# Mutating a minibinder against an HTH LytTR-type domain

The starting design was a helical minibinder of 93 residues, with two of its helices laid against an HTH LytTR-type domain-containing protein from Bacillota.

Target sequence: MKLIFKTDKNMAAETALIFTHPNEQRIKQQIEIAVQTNGKTITALNALNNRNIQVPIQAILIVESEERMCNLRLTTGEMYLYMKRLKYAEVDFCSNGFIRINNQMIVNIKEVQQFAPTANARIEIILSDGSTYFISRHYIKNFRRALS

Starting binder: GNEYVEAIDFSLPAAELEDPFLDVVDALAAAGDKEELVEFVTEFFEKLKKKKSKDYAENFLDFFISYLNEDREEFSAVINIEELIKKIEKILQ

Predicted structure:
């Protein structure tokens, strides 16, 4: 894809107008996700001191079900609680570049470094922090779509 | 107990029980064995709740509903999906 940048002093600040060919739906979606998540935070709970914290959504590596909530693990190794059940968290995170990989976990697709098929038609993934997870067969189509 | 449920290794994490569960569901649905399918699923969720937790079983049900909805016409030909889901929800109360 070719990128051509032109500036326009008459545009409102923090505004960009992007024209794409109608056949570039995939690239349009990637641009929308990048813009939507830029600087976006979510509110989570620090379980150690019961304080709320604003977490940059792009800093989150994995969302894992924990009781009736989710544990957020950041690329730094920090962990916080997200006060929603996994099925509701899925709505919040999957619109921001995350995918569901099994009945317990949602991962940030940009943090998937490596992947390979395994026995029983699953996919093994390795995340940027070196951790390893499996995508169950039900969720493989969603993973492949997210990678293009 | 149900022989298919007994063949599943519940020491595995709940996230890893999806595939062995679906292997049985798909085989029983393909065979058109409604009574065995309903029995297998209900006993699986009873054991999942007991061996793991109510929360794990509820997450698993959400996955199962998602799976059923992908091929709803095919599953509706074998079972009453809404009735089965209500039965599982009652088990998980």
């Amino acid at each position: 894809m070719k990128l051509i940048f032109k500036t326009d002093k008459n545009m409102a600040a923090e505004t960009a107008l992007i024209f794409t060919h109608p056949n570039e739906q995939r690239i349009k979606q990637q641009i929308e996700i990048a813009v939507q998540t830029n600087g976006k935070t979510i509110t989570a709970l620090n379980a150690l001191n019961n304080r709320n914290i604003q977490v940059p959504i792009q800093a989150i590596l994995i969302v894992e079900s924990e009781e009736r909530m989710c544990n957020l693990r950041l690329t730094t190794g920090e962990m916080y609680l997200y006060m929603k059940r996994l099925k509701y968290a899925e709505v919040d995170f999957c619109s921001n570049g995350f995918i569901r990989i099994n009945n317990q976990m949602i991962v940030n697709i940009k943090e998937v470094q490596q992947f390979a098929p395994t026995a029983n038609a699953r996919i093994e993934i390795i995340l940027s922090d070196g951790s390893t997870y499996f995508i169950s067969r039900h969720y493989i189509k969603n993973f492949r779509r997210a990678l293009s | 107990g149900n022989e298919y449920v007994e063949a599943i290794d519940f020491s595995l994490p709940a996230a890893e029980l999806e595939d062995p569960f679906l292997d049985v569901v798909d085989a029983l649905a393909a065979a058109g064995d409604k009574e065995e399918l309903v029995e297998f699923v209900t006993e699986f969720f009873e054991k999942l709740k007991k061996k793991k937790s109510k929360d794990y079983a509820e997450n698993f049900l959400d996955f199962f509903i998602s799976y059923l909805n992908e091929d709803r016409e095919e599953f509706s030909a074998v079972i009453n999906i809404e009735e089965l889901i209500k039965k599982i929800e009652k088990i998980l109360q």

All structures and binding effects described here came from computation, not measurement.

Binder helix 2 placed Glu18 against the target's Asn102, Asn103 and Ser136, while neighbouring acidic residues paired with target Arg122 and Arg137. Binder helix 4 ran from a charged patch around target Arg68, Arg85 and Lys87 to the rings of target His138 and Tyr139. Each design was made from the best one so far, called the parent, and compared with it. All mutations were in the binder.

## Glu18→Asn/Phe63→Met/Glu89→Lys

Glu18 hydrogen-bonded to target Asn103 and Ser136, Phe63 rested against target His138 and Tyr139, and Glu89 in helix 6 had no lasting contact. Introducing these mutations gave a large decline in predicted binding. The binder could not be placed reliably, so no new contacts could be read. Losing the carboxylate at 18 may have contributed.

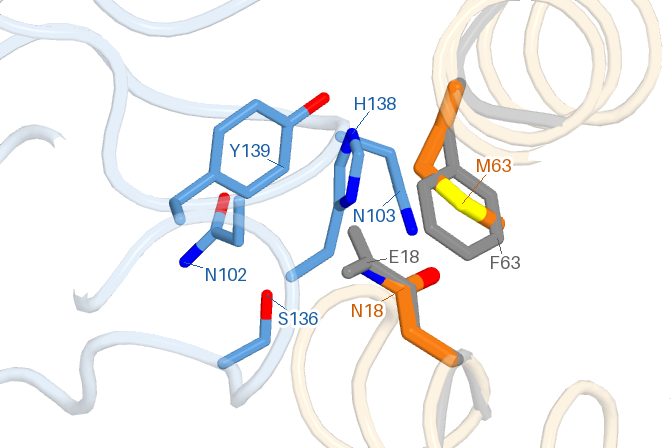
Glu18→Asn/Phe63→Met near target Asn103, Ser136, His138 and Tyr139, with old side chains gray, new ones orange and target residues blue. Dashes in these pictures mark polar contacts in a single prediction; the text follows the consensus of the predictions, so the two can differ.

## Phe63→Asn/Ser66→Asn

Both helix 4 residues met target His138, Phe63 by packing and Ser66 by a hydrogen bond. Once the asparagines were introduced, the design became a much weaker binder in the prediction, with no dependable pose. A small polar amide probably covers the target's rings poorly.

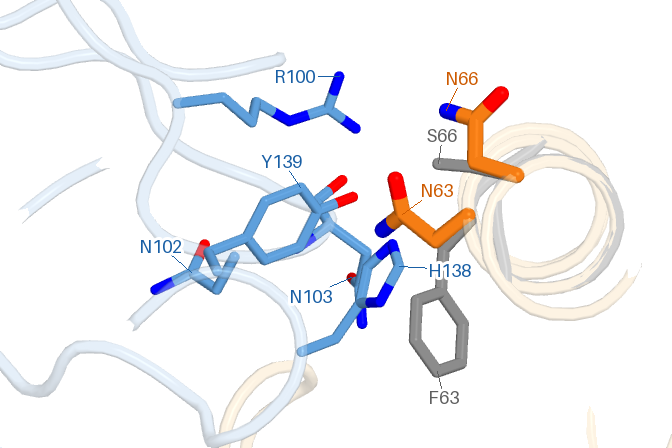
Phe63→Asn/Ser66→Asn beside target Asn103, His138 and Tyr139.

## Glu18→Lys/Glu70→Asp

Glu18 bonded to both backbone and side chain of target Asn103, while Glu70 in helix 4 leaned on target His138. The pair of mutations was expected to weaken binding greatly. No clear complex emerged. Lysine's ammonium group cannot accept hydrogen bonds as a carboxylate does, which may be one cause.

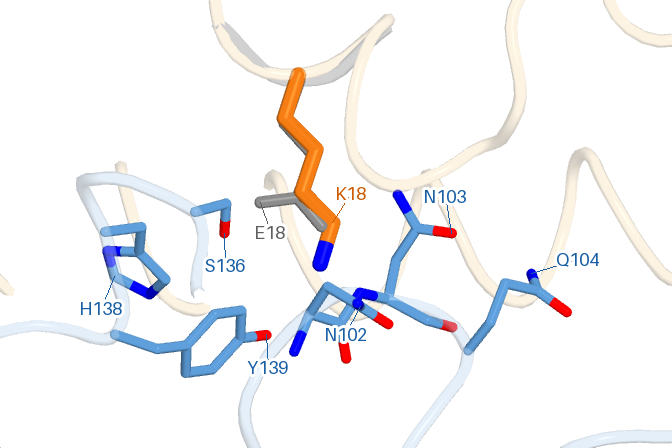
Glu18→Lys among target Asn102, Asn103 and Ser136.

## Ala15→Asn/Glu18→Tyr/Asp55→Arg

Ala15 and Glu18 both touched target Asn102, and Asp55 in helix 4 formed a salt bridge with target Arg68. With these mutations, the binder was predicted to hold the target far less avidly. Its position was unresolved, but bulkier residues could crowd helix 2, and arginine could repel target Arg68.

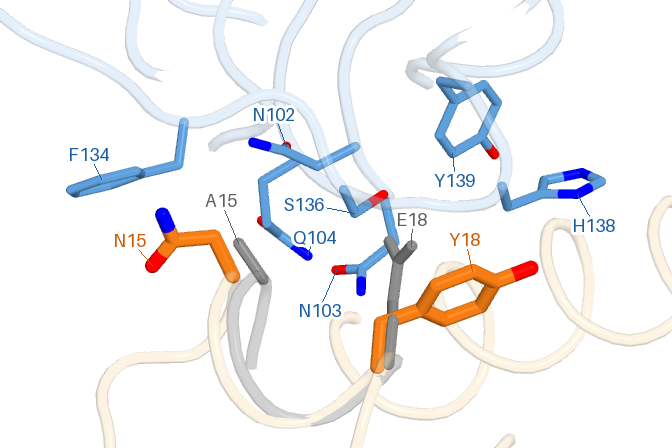
Ala15→Asn/Glu18→Tyr near target Asn102, Asn103, Gln104 and Ser136.

## Asp19→Glu/Asp62→Gln

Asp19 in helix 2 held target Arg137 through hydrogen bonds and a salt bridge, while Asp62 in helix 4 paired with target Arg85 and Lys87. Introducing both mutations brought a steep fall in computed binding, and no trustworthy arrangement. Lengthening one acid and neutralizing the other may have loosened both helices.

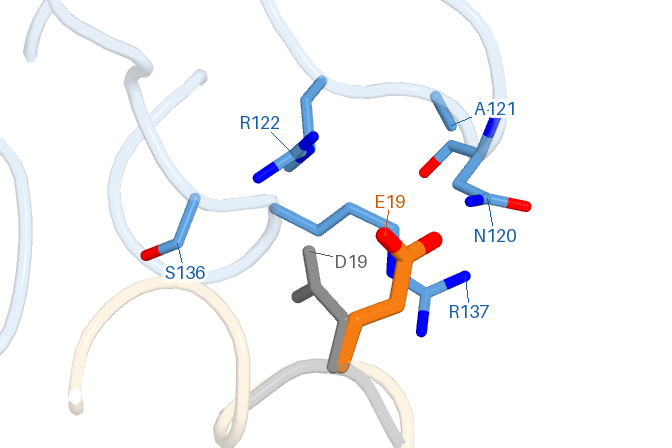
Asp19→Glu beside target Arg122, Ser136 and Arg137.

## Ala15→Thr/Glu18→Gln/Asn59→Gln

Ala15 lay against target Asn102 and Gln104, Glu18 bonded to target Asn103 and Ser136, and Asn59 in helix 4 bonded to target Ser65. Once mutated, the design became a far weaker predicted binder that could not be positioned with confidence. Even modest changes in size and charge may upset closely fitted polar contacts.

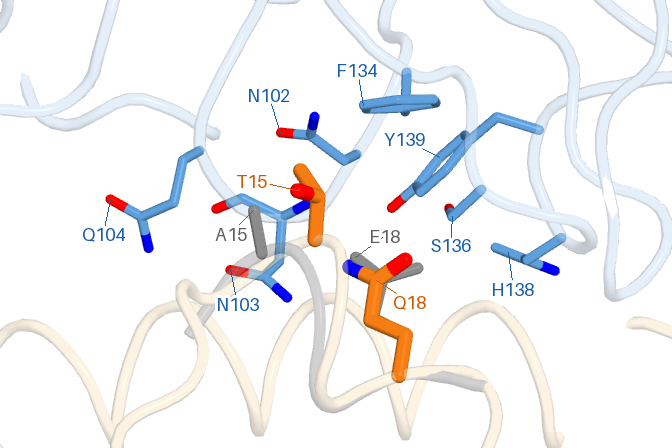
Ala15→Thr/Glu18→Gln with target Asn102, Asn103, Gln104 and Ser136.

## Glu16→Asn/Glu58→Gln/Glu70→Ser

Glu16 in helix 2 paired with target Arg122, Glu58 in helix 4 paired with target Arg68 and Arg85, and Glu70 touched target His138. These mutations were expected to weaken binding sharply. No reliable pose remained, perhaps because removing three negative charges reduced attraction to this basic surface.

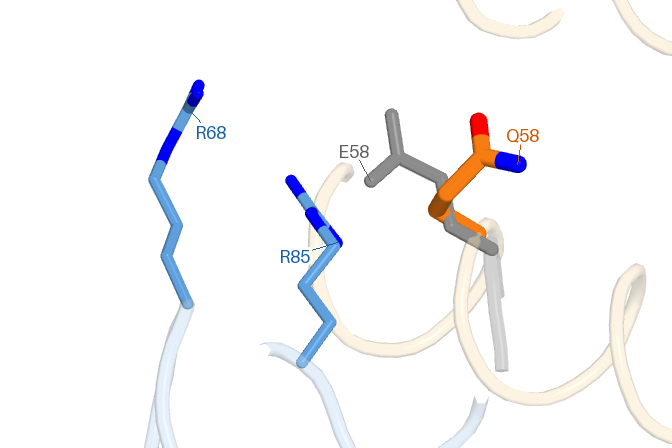
Glu58→Gln facing target Arg68 and Arg85.

## Ala14→Met/Asp55→Asn/Phe63→Leu

In helix 2, the backbone of Ala14 bonded to target Asn103. Asp55 lay by target Glu67 and Arg68, and Phe63 by target His138 and Tyr139. With all three replaced, the modelled binder bound much less avidly. Its placement was too uncertain for contacts to explain the loss.

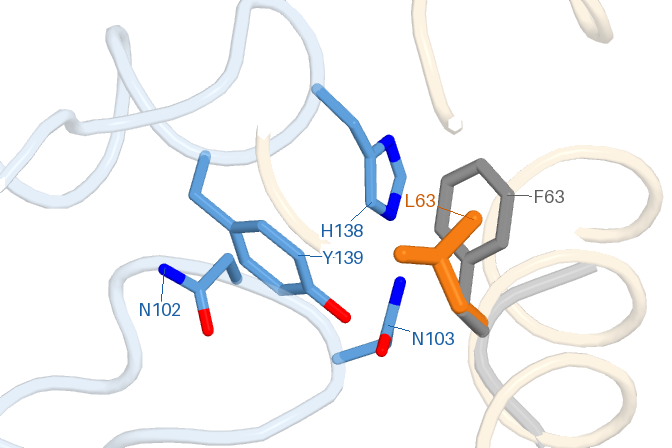
Phe63→Leu near target Asn103, His138 and Tyr139.

## Asp55→His/Tyr56→Gln/Phe60→Gln

Along helix 4, Asp55 paired with target Arg68, Tyr56 rested on target Gln104, and Phe60 grazed target Asn103. Introducing these mutations produced a large drop in predicted binding, without a settled complex. Exchanging two aromatic rings for amides may have cost packing at the interface or within the binder.

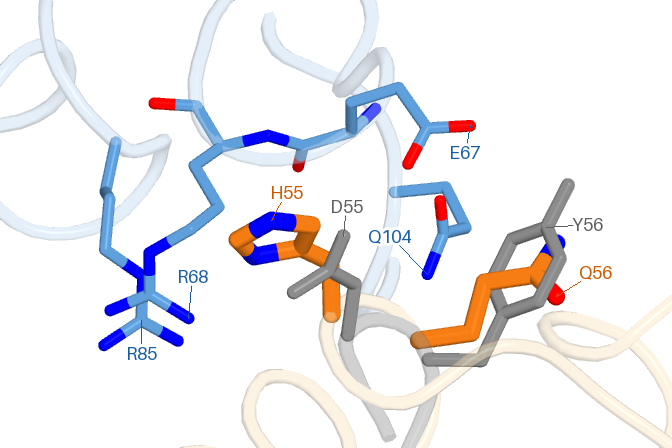
Asp55→His/Tyr56→Gln beside target Glu67, Arg68, Arg85 and Gln104.

## Ala15→Leu/Asp62→Gly

Ala15 fitted against target Asn102 and Gln104, and Asp62 bridged target Arg85 and Lys87. Once both were changed, the design became a much weaker binder by computation, with no convincing pose. Leucine may have been too large, while glycine removes the charge and tends to destabilize helices.

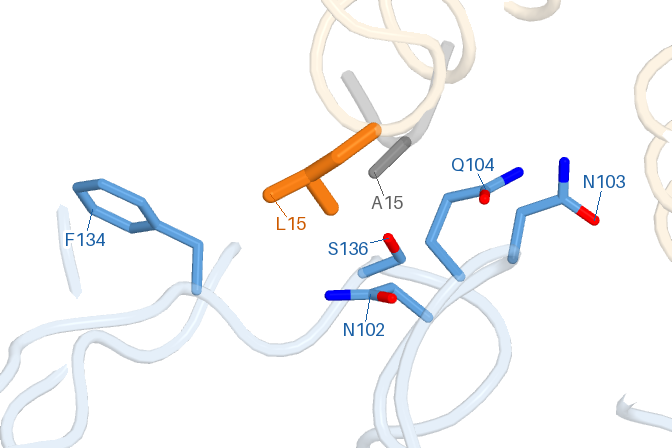
Ala15→Leu among target Asn102, Gln104 and Phe134.

## Glu3→Pro/Glu18→Asp

Glu3 in helix 1 made no persistent contact, whereas Glu18 nestled among target Asn102, Asn103 and Ser136. These mutations were expected to improve binding, and this design became the parent.

Asp18 kept the glutamate's contacts with a side chain one carbon shorter. Binder Asp19 now touched target Ser136, Phe60 packed against target Asn103, and Asn59 bonded to the backbone of target Glu67. Some contacts disappeared, including the salt bridge from Asp55 to target Arg68. The shorter acid plausibly let the binder sit closer, although a contribution from Pro3 could not be excluded.

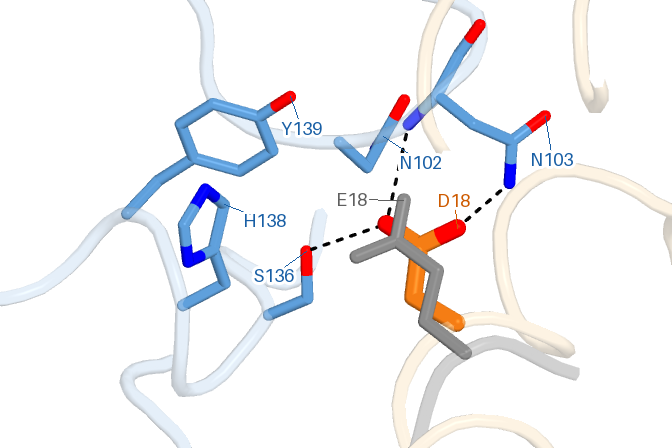
Glu18→Asp among target Asn102, Asn103 and Ser136.

## Ala15→Leu/Glu16→Pro/Asp23→Pro

In the new parent's helix 2, Ala15 touched target Gln104, while Glu16 and Asp23 paired with target Arg122 and Arg137, respectively. With these mutations, the binder was predicted to bind far less avidly. No firm pose was found. Prolines lack the backbone NH that helices use, so two probably distorted helix 2 as well as removing its charges at those sites.

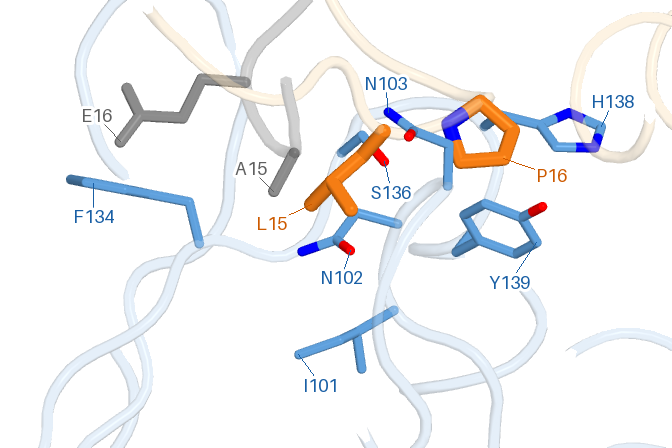
Ala15→Leu/Glu16→Pro near target Asn102, Asn103, Phe134 and Ser136.

## Asp19→Leu/Phe63→Asn

Asp19 formed a salt bridge with target Arg137, and Phe63 now lay against target Asn103 and Tyr139. Introducing the pair gave a severe decline in computed binding and left the pose in doubt. The likely problem was mismatched chemistry: a hydrocarbon facing arginine and a small amide where a ring had packed.

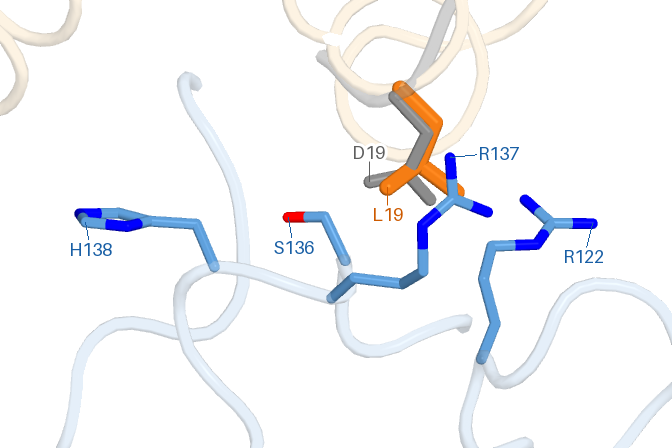
Asp19→Leu beside target Arg122, Ser136 and Arg137.

## Ala14→Met/Asp18→Glu/Phe63→Met

All three residues met target Asn103, Ala14 through its backbone, Asp18 through hydrogen bonds and Phe63 through packing. Once they were replaced, the design became a far weaker predicted binder, with no well-defined placement. Restoring the longer acid may have undone the earlier gain, though its effect was not separated from those of the methionines.

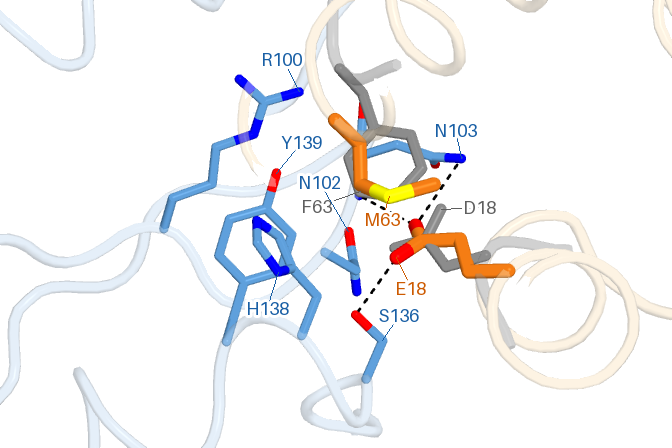
Asp18→Glu/Phe63→Met with target Asn103, Ser136, His138 and Tyr139.

## Glu58→Asp/Asp62→Glu/Tyr67→Phe

On helix 4, Glu58 paired with target Arg68, Asp62 paired with target Arg85 and Lys87, and Tyr67 leaned on target His138. These mutations were expected to weaken binding greatly.

Asp58 switched to target Arg85, Glu62 kept only target Lys87, and Phe67 stayed against target His138. Helix 2 also changed partners: Glu16 lost target Arg122, Asp18 lost target Asn102, and Ala15 traded target Gln104 for Phe134 and Ser136. Altering side-chain reach, even at constant charge, apparently shifted the whole binder.

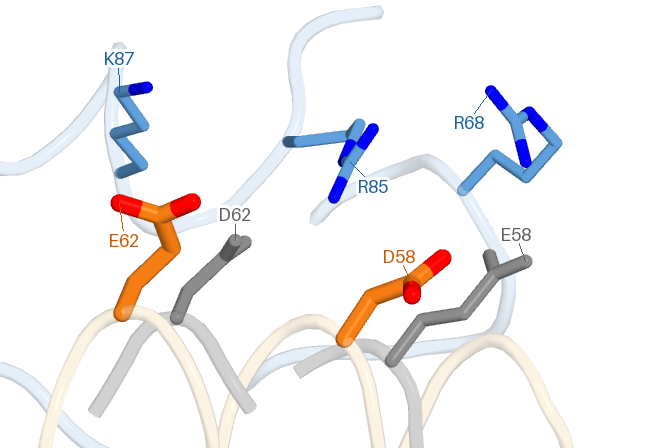
Glu58→Asp/Asp62→Glu facing target Arg68, Arg85 and Lys87.

## Asp55→Tyr/Phe63→Met/Glu70→Ser

Asp55 sat close to the like charge of target Glu67, Phe63 touched target Asn103 and Tyr139, and Glu70 hydrogen-bonded to target His138. With these mutations, the binder was predicted to bind more avidly, and it became the parent.

Tyr55 lay against target Glu67 and Arg68 and hydrogen-bonded to the latter. Met63 reached target His138 as well as Asn103 and Tyr139, while Ser70 only brushed that histidine. Binder Asp26 and the backbone of Leu22 engaged target Arg137, although Glu16 and Glu58 lost their salt bridges to target Arg122 and Arg68. Relief of repulsion at 55 and flexible packing at 63 are both plausible causes. Met63 had also appeared in two poorly faring designs, so it did not guarantee a gain.

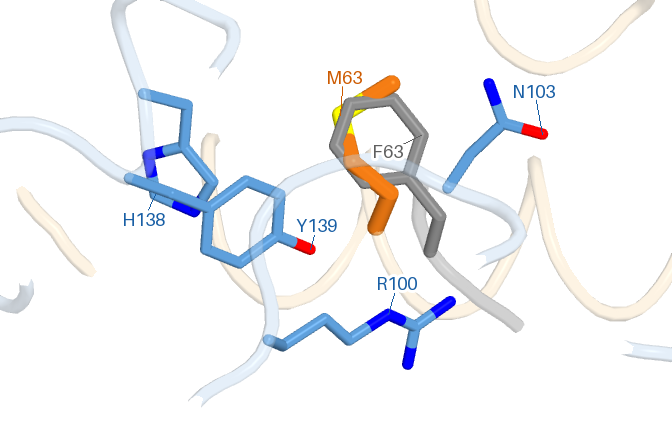
Phe63→Met among target Arg100, Asn103, His138 and Tyr139.

## Ala14→Ile/Asp19→Ser/Met63→Arg

Ala14 contacted target Asn103 and Gln104, Asp19 paired with target Arg137, and Met63 covered target His138 and Tyr139. Introducing these mutations caused a large loss of predicted binding, and no credible complex formed. Removing an acid and adding an arginine probably suited this positively charged surface badly.

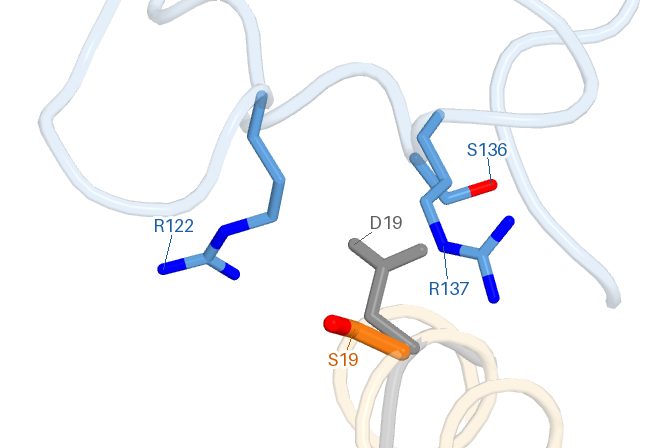
Asp19→Ser beside target Arg122, Ser136 and Arg137.

## Tyr55→Asp/Arg72→Tyr

Tyr55 rested on target Glu67 and Arg68, while Arg72 in helix 5 had no stable contact. Once both were mutated, the design became a weaker predicted binder, and the parent was kept.

Asp55 formed salt bridges with target Arg68 and Arg85, and Tyr72 found no steady partner. However, binder Tyr56 and Asn59 lost their hydrogen bonds to target Gln104, and Tyr56 left target Ser65. This suggests that Tyr55 helped seat its neighbours in a way salt bridges could not replace, though an indirect effect from position 72 remained possible.

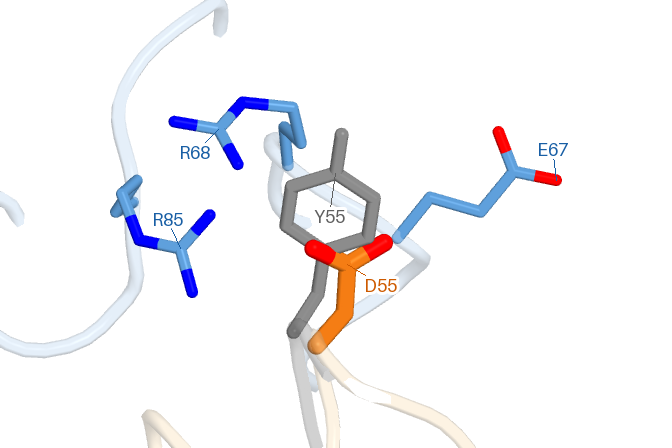
Tyr55→Asp near target Glu67, Arg68 and Arg85.

## The resulting design

The best design carried Glu3→Pro/Glu18→Asp/Asp55→Tyr/Phe63→Met/Glu70→Ser. It was predicted to bind far better than the starting design, through a confidently modelled interface.

Final binder: GNPYVEAIDFSLPAAELDDPFLDVVDALAAAGDKEELVEFVTEFFEKLKKKKSKYYAENFLDMFISYLNSDREEFSAVINIEELIKKIEKILQ

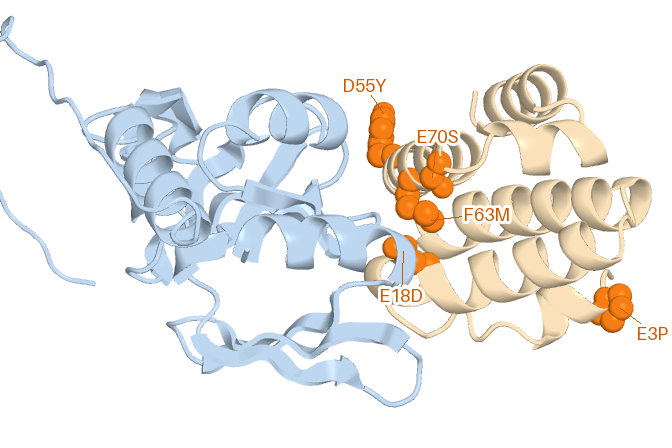
The whole final complex, with the target pale blue, the binder pale orange and side chains that differ from the start as orange spheres.

## What this target wants from a binder

On helix 2, the predictions favored a short acid at 18, hydrogen-bonded to target Asn103 and Ser136, and aspartates at 19, 23 and 26 around target Arg137. Small alanines stayed at 14 and 15, against target Gln104.

On helix 4, they favored tyrosine at 55 against target Glu67 and Arg68, with aromatic residues at 56 and 60 against target Gln104 and Asn103. Asn59 supplied hydrogen bonds, and Glu58 and Asp62 faced target Arg85 and Lys87. A hydrophobic residue at 63, methionine in the best design, joined Ser66 and Tyr67 around target His138.

The predictions disfavored designs that removed the acid at 18, replaced Asp19 or Asp62, enlarged 14 or 15, made 63 polar, or put proline or glycine in the contacting helices. Because mutations always came in groups, these are patterns across designs rather than isolated effects of single residues.